# A nanobody against a helix and strand of RidA

The binder covers a helix and a nearby β-strand on the enamine deaminase RidA from an unclassified Chloroflexota bacterium. All structures and binding effects described here are computed, and experiment might contradict them.

Target: MPDRQLYSTRTKWEFQIGYSRAVRDGEHVRLAGTAGLDDNGAPVPGGAAAQMRRAFEIAERALKEVGARFEDVVMTRIYVKDATDIMDVSVVHGEVFRDIRPATTIVQAGFVDPGILVEIEMEALVRH

Starting nanobody: QVQLQESGGGLVQAGGSLRLSCAASGRISDESVIGWFRQAPGKEREFVAAILVADGKTKYVDSVKGRFTISRDNSKNTVYLEMNSLKPEDTAVYYCGAVEFTIYGGRIRIVGFYWGQGTQVTVSS

A model of the two together, with the target as the first chain:
Amino acid sequence: MPDRQLYSTRTKWEFQIGYSRAVRDGEHVRLAGTAGLDDNGAPVPGGAAAQMRRAFEIAERALKEVGARFEDVVMTRIYVKDATDIMDVSVVHGEVFRDIRPATTIVQAGFVDPGILVEIEMEALVRH
Amino acid sequence: QVQLQESGGGLVQAGGSLRLSCAASGRISDESVIGWFRQAPGKEREFVAAILVADGKTKYVDSVKGRFTISRDNSKNTVYLEMNSLKPEDTAVYYCGAVEFTIYGGRIRIVGFYWGQGTQVTVSS
Repeated sequence: MPDRQLYSTRTKWEFQIGYSRAVRDGEHVRLAGTAGLDDNGAPVPGGAAAQMRRAFEIAERALKEVGARFEDVVMTRIYVKDATDIMDVSVVHGEVFRDIRPATTIVQAGFVDPGILVEIEMEALVRH
Repeated sequence: QVQLQESGGGLVQAGGSLRLSCAASGRISDESVIGWFRQAPGKEREFVAAILVADGKTKYVDSVKGRFTISRDNSKNTVYLEMNSLKPEDTAVYYCGAVEFTIYGGRIRIVGFYWGQGTQVTVSS
């Protein structure tokens, strides 16, 4: 469909497995799970808050590439490794979304990379 | 309806120690995290330490590991932050916070989120 927009980091594995970081189809945007990784693919230092802020930085770029912004976000999913980080990740979420107030789900989850403490998914709805 | 009250802040010289307390006025469920954050003038609020009520598991920001200890007195409904080897960069208003949640099939639903009013810690050189 000519209306579908795909955003990825253009790695070979993304094409092999059919993965996009963001997909926009009409008004609807989906962001794949996004961790707080540096440019070398390693989790940033500073704990769950730092990782989540980095993940939001990456997510915001991905949203902009498909014509969306945080104000368009209607759902967030927060995947958190340790229950001790629930408060911290909730605070960071509020720094961005306090006034936007998307539907929010938090899930305790394990990650293949043991250094990842948090991962974020988002759904957005863009009007026009 | 839980109220949190911090105490134990004050002025201390570098290298000194302080013990902060956070007393809850009501029952906090076993499915809760209680923690400490701090905010220095002109800086963002920073996570310091947390304790999971159910099993006592703790977490610390790297800059305080080995110097600060969070603990809980189950009988007194109170959480402590023992601060040793204090440095001028530890100067901040320290806030106690608590989040109550339920967990079901891996899903976490926040059912309460509470903050204290803060206590000043000042570390002089």

Residues are numbered sequentially along each chain, not by an antibody scheme. The nanobody's framework residues Phe37, Phe47 and Trp115 cover Met87, Asp88 and Val91 of the target helix, while CDR3 pairs with the target strand at Ile106 and Gln108. Each round mutates the working design, the best nanobody so far, and is judged against it.

## The helix face and strand edge

Round 1 evaluates Val33→Glu, Ala54→Glu and Tyr104→Arg, which together help predicted binding. Val33 in CDR1 only grazes the target helix, whereas Glu33 lies against Thr84 and Met87 and hydrogen-bonds to the Met87 backbone. Positions 54 and 104 make no lasting contact before or after, so Glu33 is the likeliest contributor, though it is not tested alone. The variant becomes the working design.

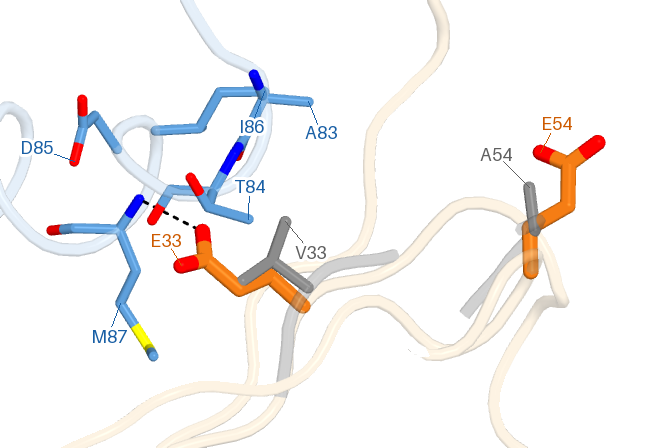
Val33→Glu and Ala54→Glu with target residues Ala83 to Met87; in the close-ups, old side chains are gray, new ones orange and target residues blue. Only one of the repeated predictions is pictured each time, with dashes for its possible hydrogen bonds; the text follows the consensus of the predictions, so the two can differ.

In round 2, the variant with Glu33→Val, Val99→Leu and Gly106→Asn is predicted to bind about as well as the working design. Val33 gives up the hydrogen bond to the target. In CDR3, however, Leu99 reaches target Ile86 as well as Met87, and Asn106 adds contact with target Val107. The gains and the loss may cancel, and the working design stands.

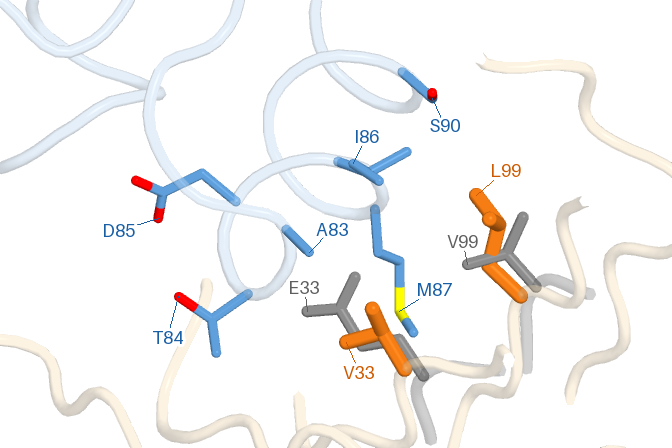
Glu33→Val and Val99→Leu with target residues Ala83 to Met87 and Ser90.

Round 3 combines Gly35→Arg, Lys59→Tyr, Gly106→Ala and Ile110→Val, a heavy loss for predicted binding. The variant cannot be placed reliably on the target, so explanations rest on the old contacts. Tyrosine cannot replace the salt bridge from Lys59 in CDR2 to target Asp85, and arginine may not fit where Gly35 sits beside target Met87.

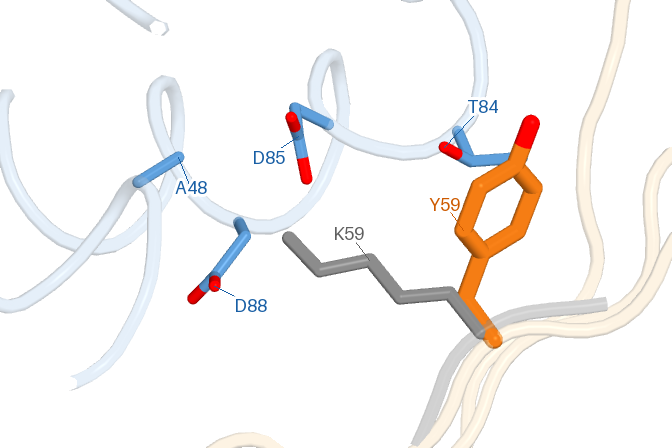
Lys59→Tyr, laid onto the earlier design's pose, with target Ala48, Thr84, Asp85 and Asp88.

Carrying Ala98→Lys, Ile103→Tyr and Ile110→Asn, the round 4 nanobody is expected to bind far worse. Its position on the target is again uncertain. Lys98 would bring a charge near the nonpolar target Met87, and Asn110 would put a polar group where isoleucine meets target Ile106. Either could be costly.

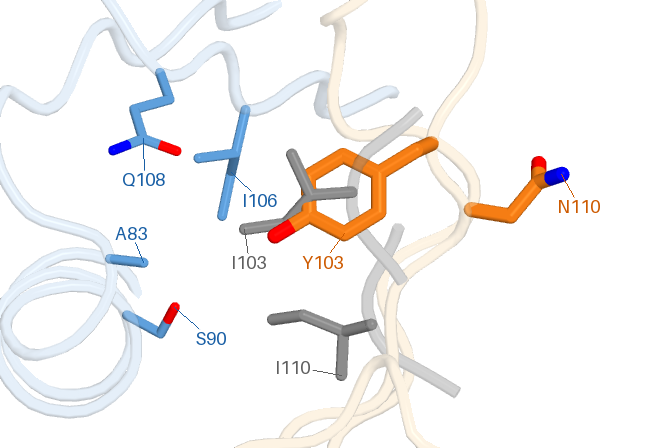
Ile103→Tyr and Ile110→Asn with target Ala83, Ser90, Ile106 and Gln108.

Round 5 tests Val99→Leu, Ile103→Arg and Gly106→Asn, and the computed verdict is a gain. Leu99 and Asn106 repeat their round 2 contacts, with the backbone of position 106 still bonded to target Gln108. Arg103 hydrogen-bonds to that glutamine, which Ile103 only brushes. The advantage over round 2 could come from adding Arg103, keeping Glu33, or both. All three mutations enter the working design.

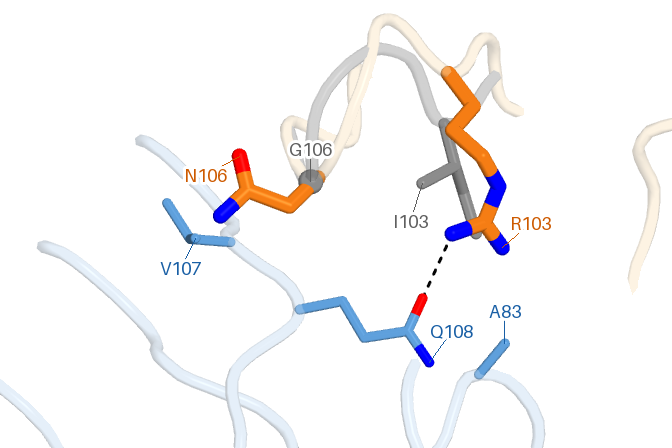
Gly106→Asn and Ile103→Arg with target Ala83, Val107 and Gln108.

## The acidic rim and the CDR3 contacts

When Ile34→Phe, Lys59→Glu and Ile108→Leu are introduced in round 6, predicted affinity falls. Glu59 replaces the salt bridge to target Asp85 with a pairing of like charges, the most evident liability. Position 34 stays marginal to the interface, and Leu108 preserves the contacts with target Ile86 and Ile106. The variant is set aside.

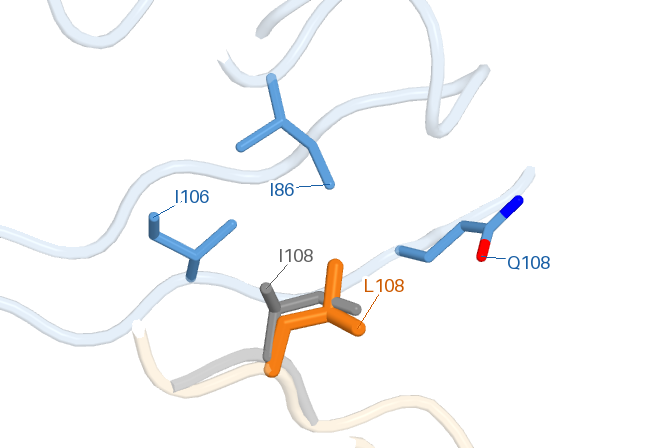
Ile108→Leu with target Ile86, Ile106 and Gln108.

Round 7 evaluates Glu33→Met, Lys57→Arg and Arg103→Tyr, which hurt modelled binding. Met33 still rests on the target helix but loses the bond to the Met87 backbone, and Tyr103 loses the bond to target Gln108. Arg57 keeps the salt bridge to target Asp82 while giving up contact with Thr84. The missing hydrogen bonds plausibly explain why the working design stays ahead.

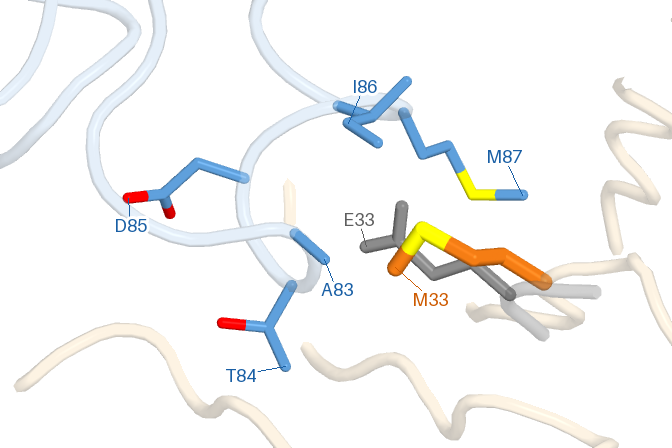
Glu33→Met with target residues Ala83 to Met87.

The round 8 variant, with Leu99→Phe, Asn106→Val and Ile108→Met, is predicted to be a much weaker binder. The contacts do not explain this. Phe99 extends to target Ser90 and Ile106, Met108 adds target Gln108, and the backbone bonds to the strand survive. Crowding is possible, but touching more of the target evidently need not improve a design.

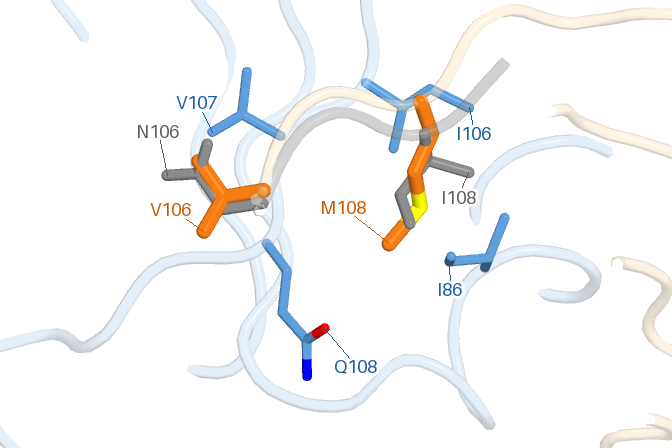
Ile108→Met and Asn106→Val with target Ile86, Ile106, Val107 and Gln108.

In round 9, Glu33→Leu, Leu52→Tyr, Gly97→Ala and Ile110→Asp amount to a large predicted setback. Leu33 cannot hydrogen-bond through its side chain, and Tyr52 retains target Ala83 but loses Thr84. Asp110 no longer engages target Ile106, as might be expected of a carboxylate facing a hydrocarbon. Closer contact between Ala97 and target Met87 does not rescue the variant.

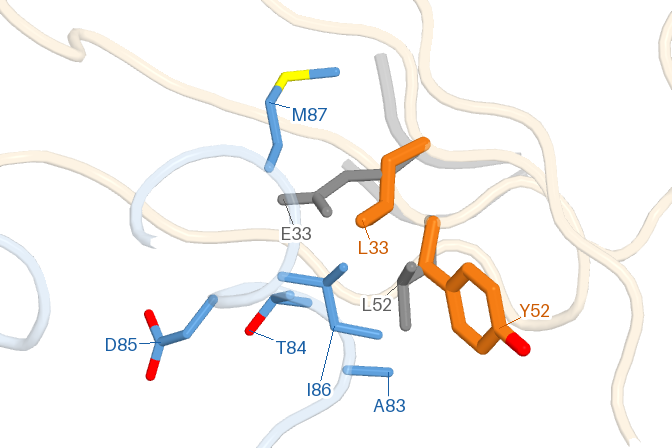
Glu33→Leu and Leu52→Tyr with target residues Ala83 to Met87.

With Ile34→Met, Arg103→Ile and Asn106→Tyr, the round 10 nanobody is computed to bind less well. Met34 remains peripheral, Ile103 forfeits the hydrogen bond to target Gln108, and Tyr106 keeps its backbone bond but loses target Val107. This undoes the strand contacts gained in round 5, a likely reason for the decline.

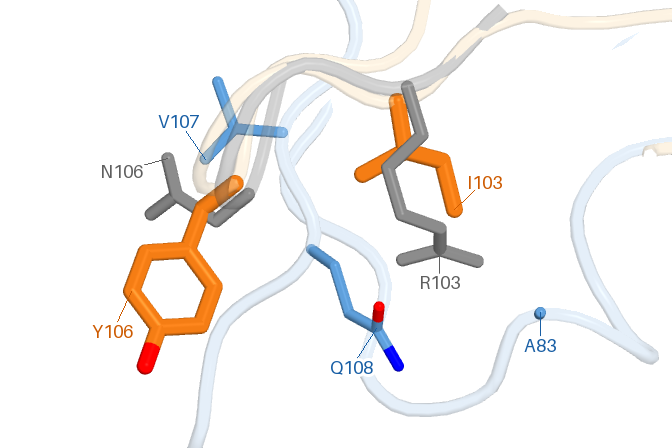
Asn106→Tyr and Arg103→Ile with target Ala83, Val107 and Gln108.

## Around the target's Ile86, Met87 and Ile106

Round 11 tests Thr58→Arg, Ala98→Val and Ile110→Tyr, and the predicted effect is neutral. Arg58 makes no lasting contact, and Val98, like alanine, only skims target Met87. Tyr110 keeps contact with target Ile106 and adds a hydrogen bond to Ser90, suggesting that a large ring can serve here. The working design is unchanged.

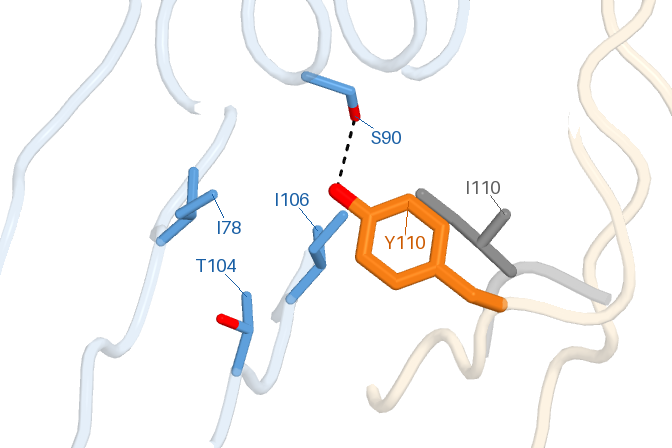
Ile110→Tyr with target Ile78, Ser90, Thr104 and Ile106.

When round 12 introduces Glu33→Asp, Ile34→Val, Ile108→Val and Phe113→Tyr, expected affinity drops sharply. Asp33 and Val108 retain their predecessors' contacts, and Val34 stays marginal. The visible change is in CDR3, where Phe113 lies against target Met87 and Val91 but Tyr113 only brushes Val91. The hydroxyl may suit this nonpolar patch poorly, although the three shortened side chains could also contribute.

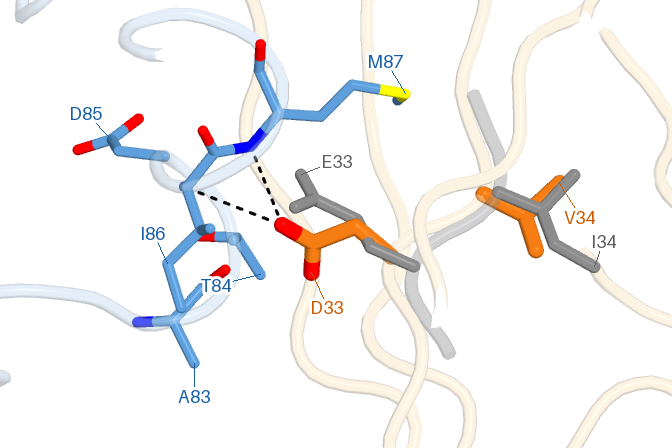
Glu33→Asp and Ile34→Val with target residues Ala83 to Met87.

Round 13 evaluates Gly35→Trp, Asn106→Leu, Arg107→Ile and Phe113→Gln, which severely hurt predicted binding. No dependable arrangement of the complex emerges. Gln113 removes the aromatic cover from target Met87 and Val91, and Trp35 demands room that glycine does not. The effects of the two mutations along the target strand cannot be separated from these.

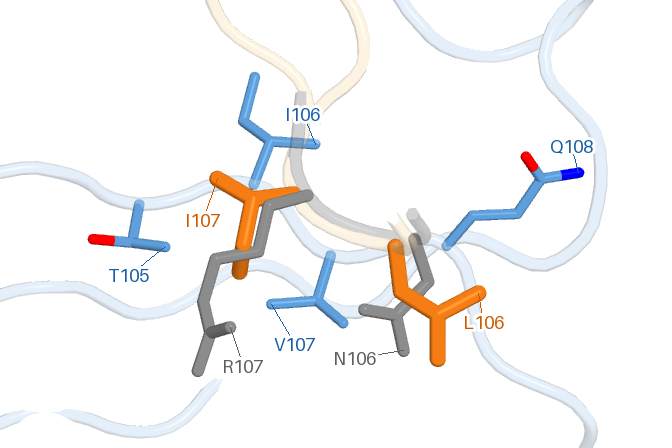
Asn106→Leu and Arg107→Ile with target residues Thr105 to Gln108.

The round 14 variant, bearing Ile34→Met, Gly35→Arg and Leu52→Ile, is modelled as a far weaker binder, with no trustworthy placement on the target. Met34 still allows a defined complex in round 10, and Ile52 is a modest change beside target Ala83 and Thr84. Suspicion therefore falls on Arg35, since every variant with a bulky residue there loses its defined position.

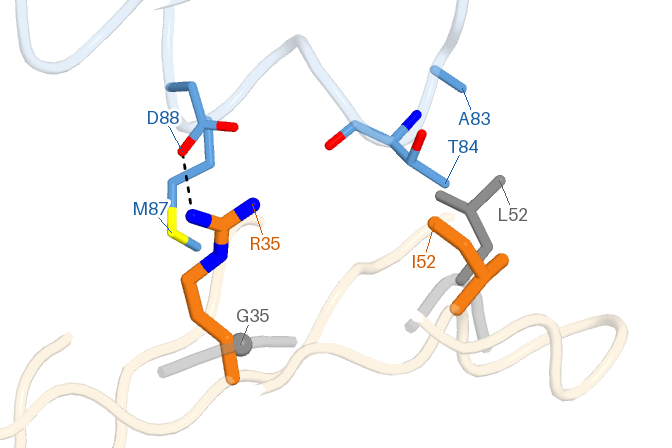
Gly35→Arg and Leu52→Ile with target Ala83, Thr84, Met87 and Asp88.

In round 15, the CDR3 mutations Ala98→Val, Phe101→Trp, Thr102→Asp and Arg109→Thr together improve predicted binding. Phe101 has no lasting contact in the working design, whereas the larger Trp101 reaches target Ile86. Val98 remains marginal, and positions 102 and 109 stay clear of the target. Added nonpolar contact is a plausible cause, but indirect effects on the loop cannot be excluded. All four mutations are kept.

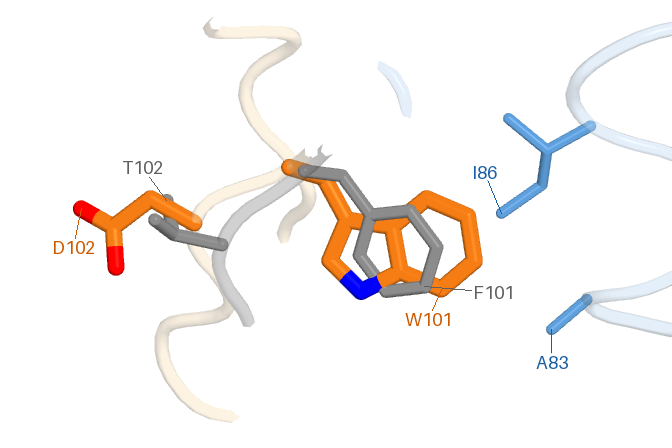
Phe101→Trp and Thr102→Asp with target Ala83 and Ile86.

## The interface as a whole

The best design combines the mutations of rounds 1, 5 and 15. It is predicted to bind far better than the starting nanobody, and its interface is modelled with confidence.

Final nanobody: QVQLQESGGGLVQAGGSLRLSCAASGRISDESEIGWFRQAPGKEREFVAAILVEDGKTKYVDSVKGRFTISRDNSKNTVYLEMNSLKPEDTAVYYCGVLEWDRRGNRITIVGFYWGQGTQVTVSS

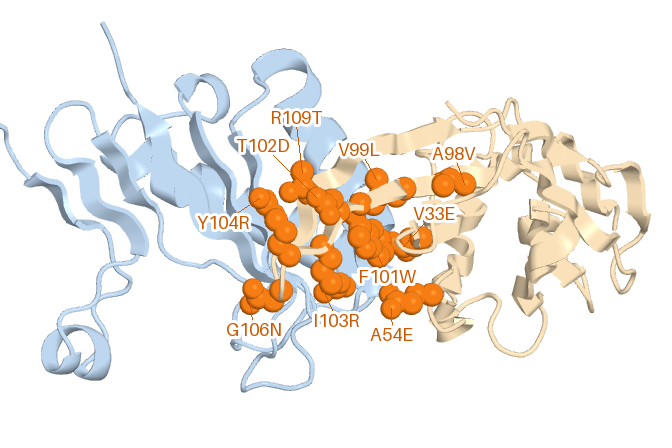
The final complex, with the target pale blue, the nanobody pale orange and side chains that differ from the start shown as orange spheres.

The predictions favor nonpolar cover for the target's Ile86, Met87, Val91 and Ile106. The nanobody supplies it through Leu99, Trp101, Ile108, Ile110 and Phe113, backed by framework Phe37 and Trp115. Position 110 appears to need a sizeable hydrophobic side chain, with tyrosine tolerated.

Around this core, they favor polar partners: Glu33 for the target's Met87 backbone, Lys57 and Lys59 for its Asp82 and Asp85, and Arg103 for its Gln108. Binder positions 106 and 108 pair with the target strand through their backbones, and Asn106 also meets target Val107.

The changes to avoid are bulk at binder position 35, lysine at 98, an acid at 59, small polar residues at 110 and replacement of Phe113. Because mutations are always tested in groups, each of these preferences is an inference.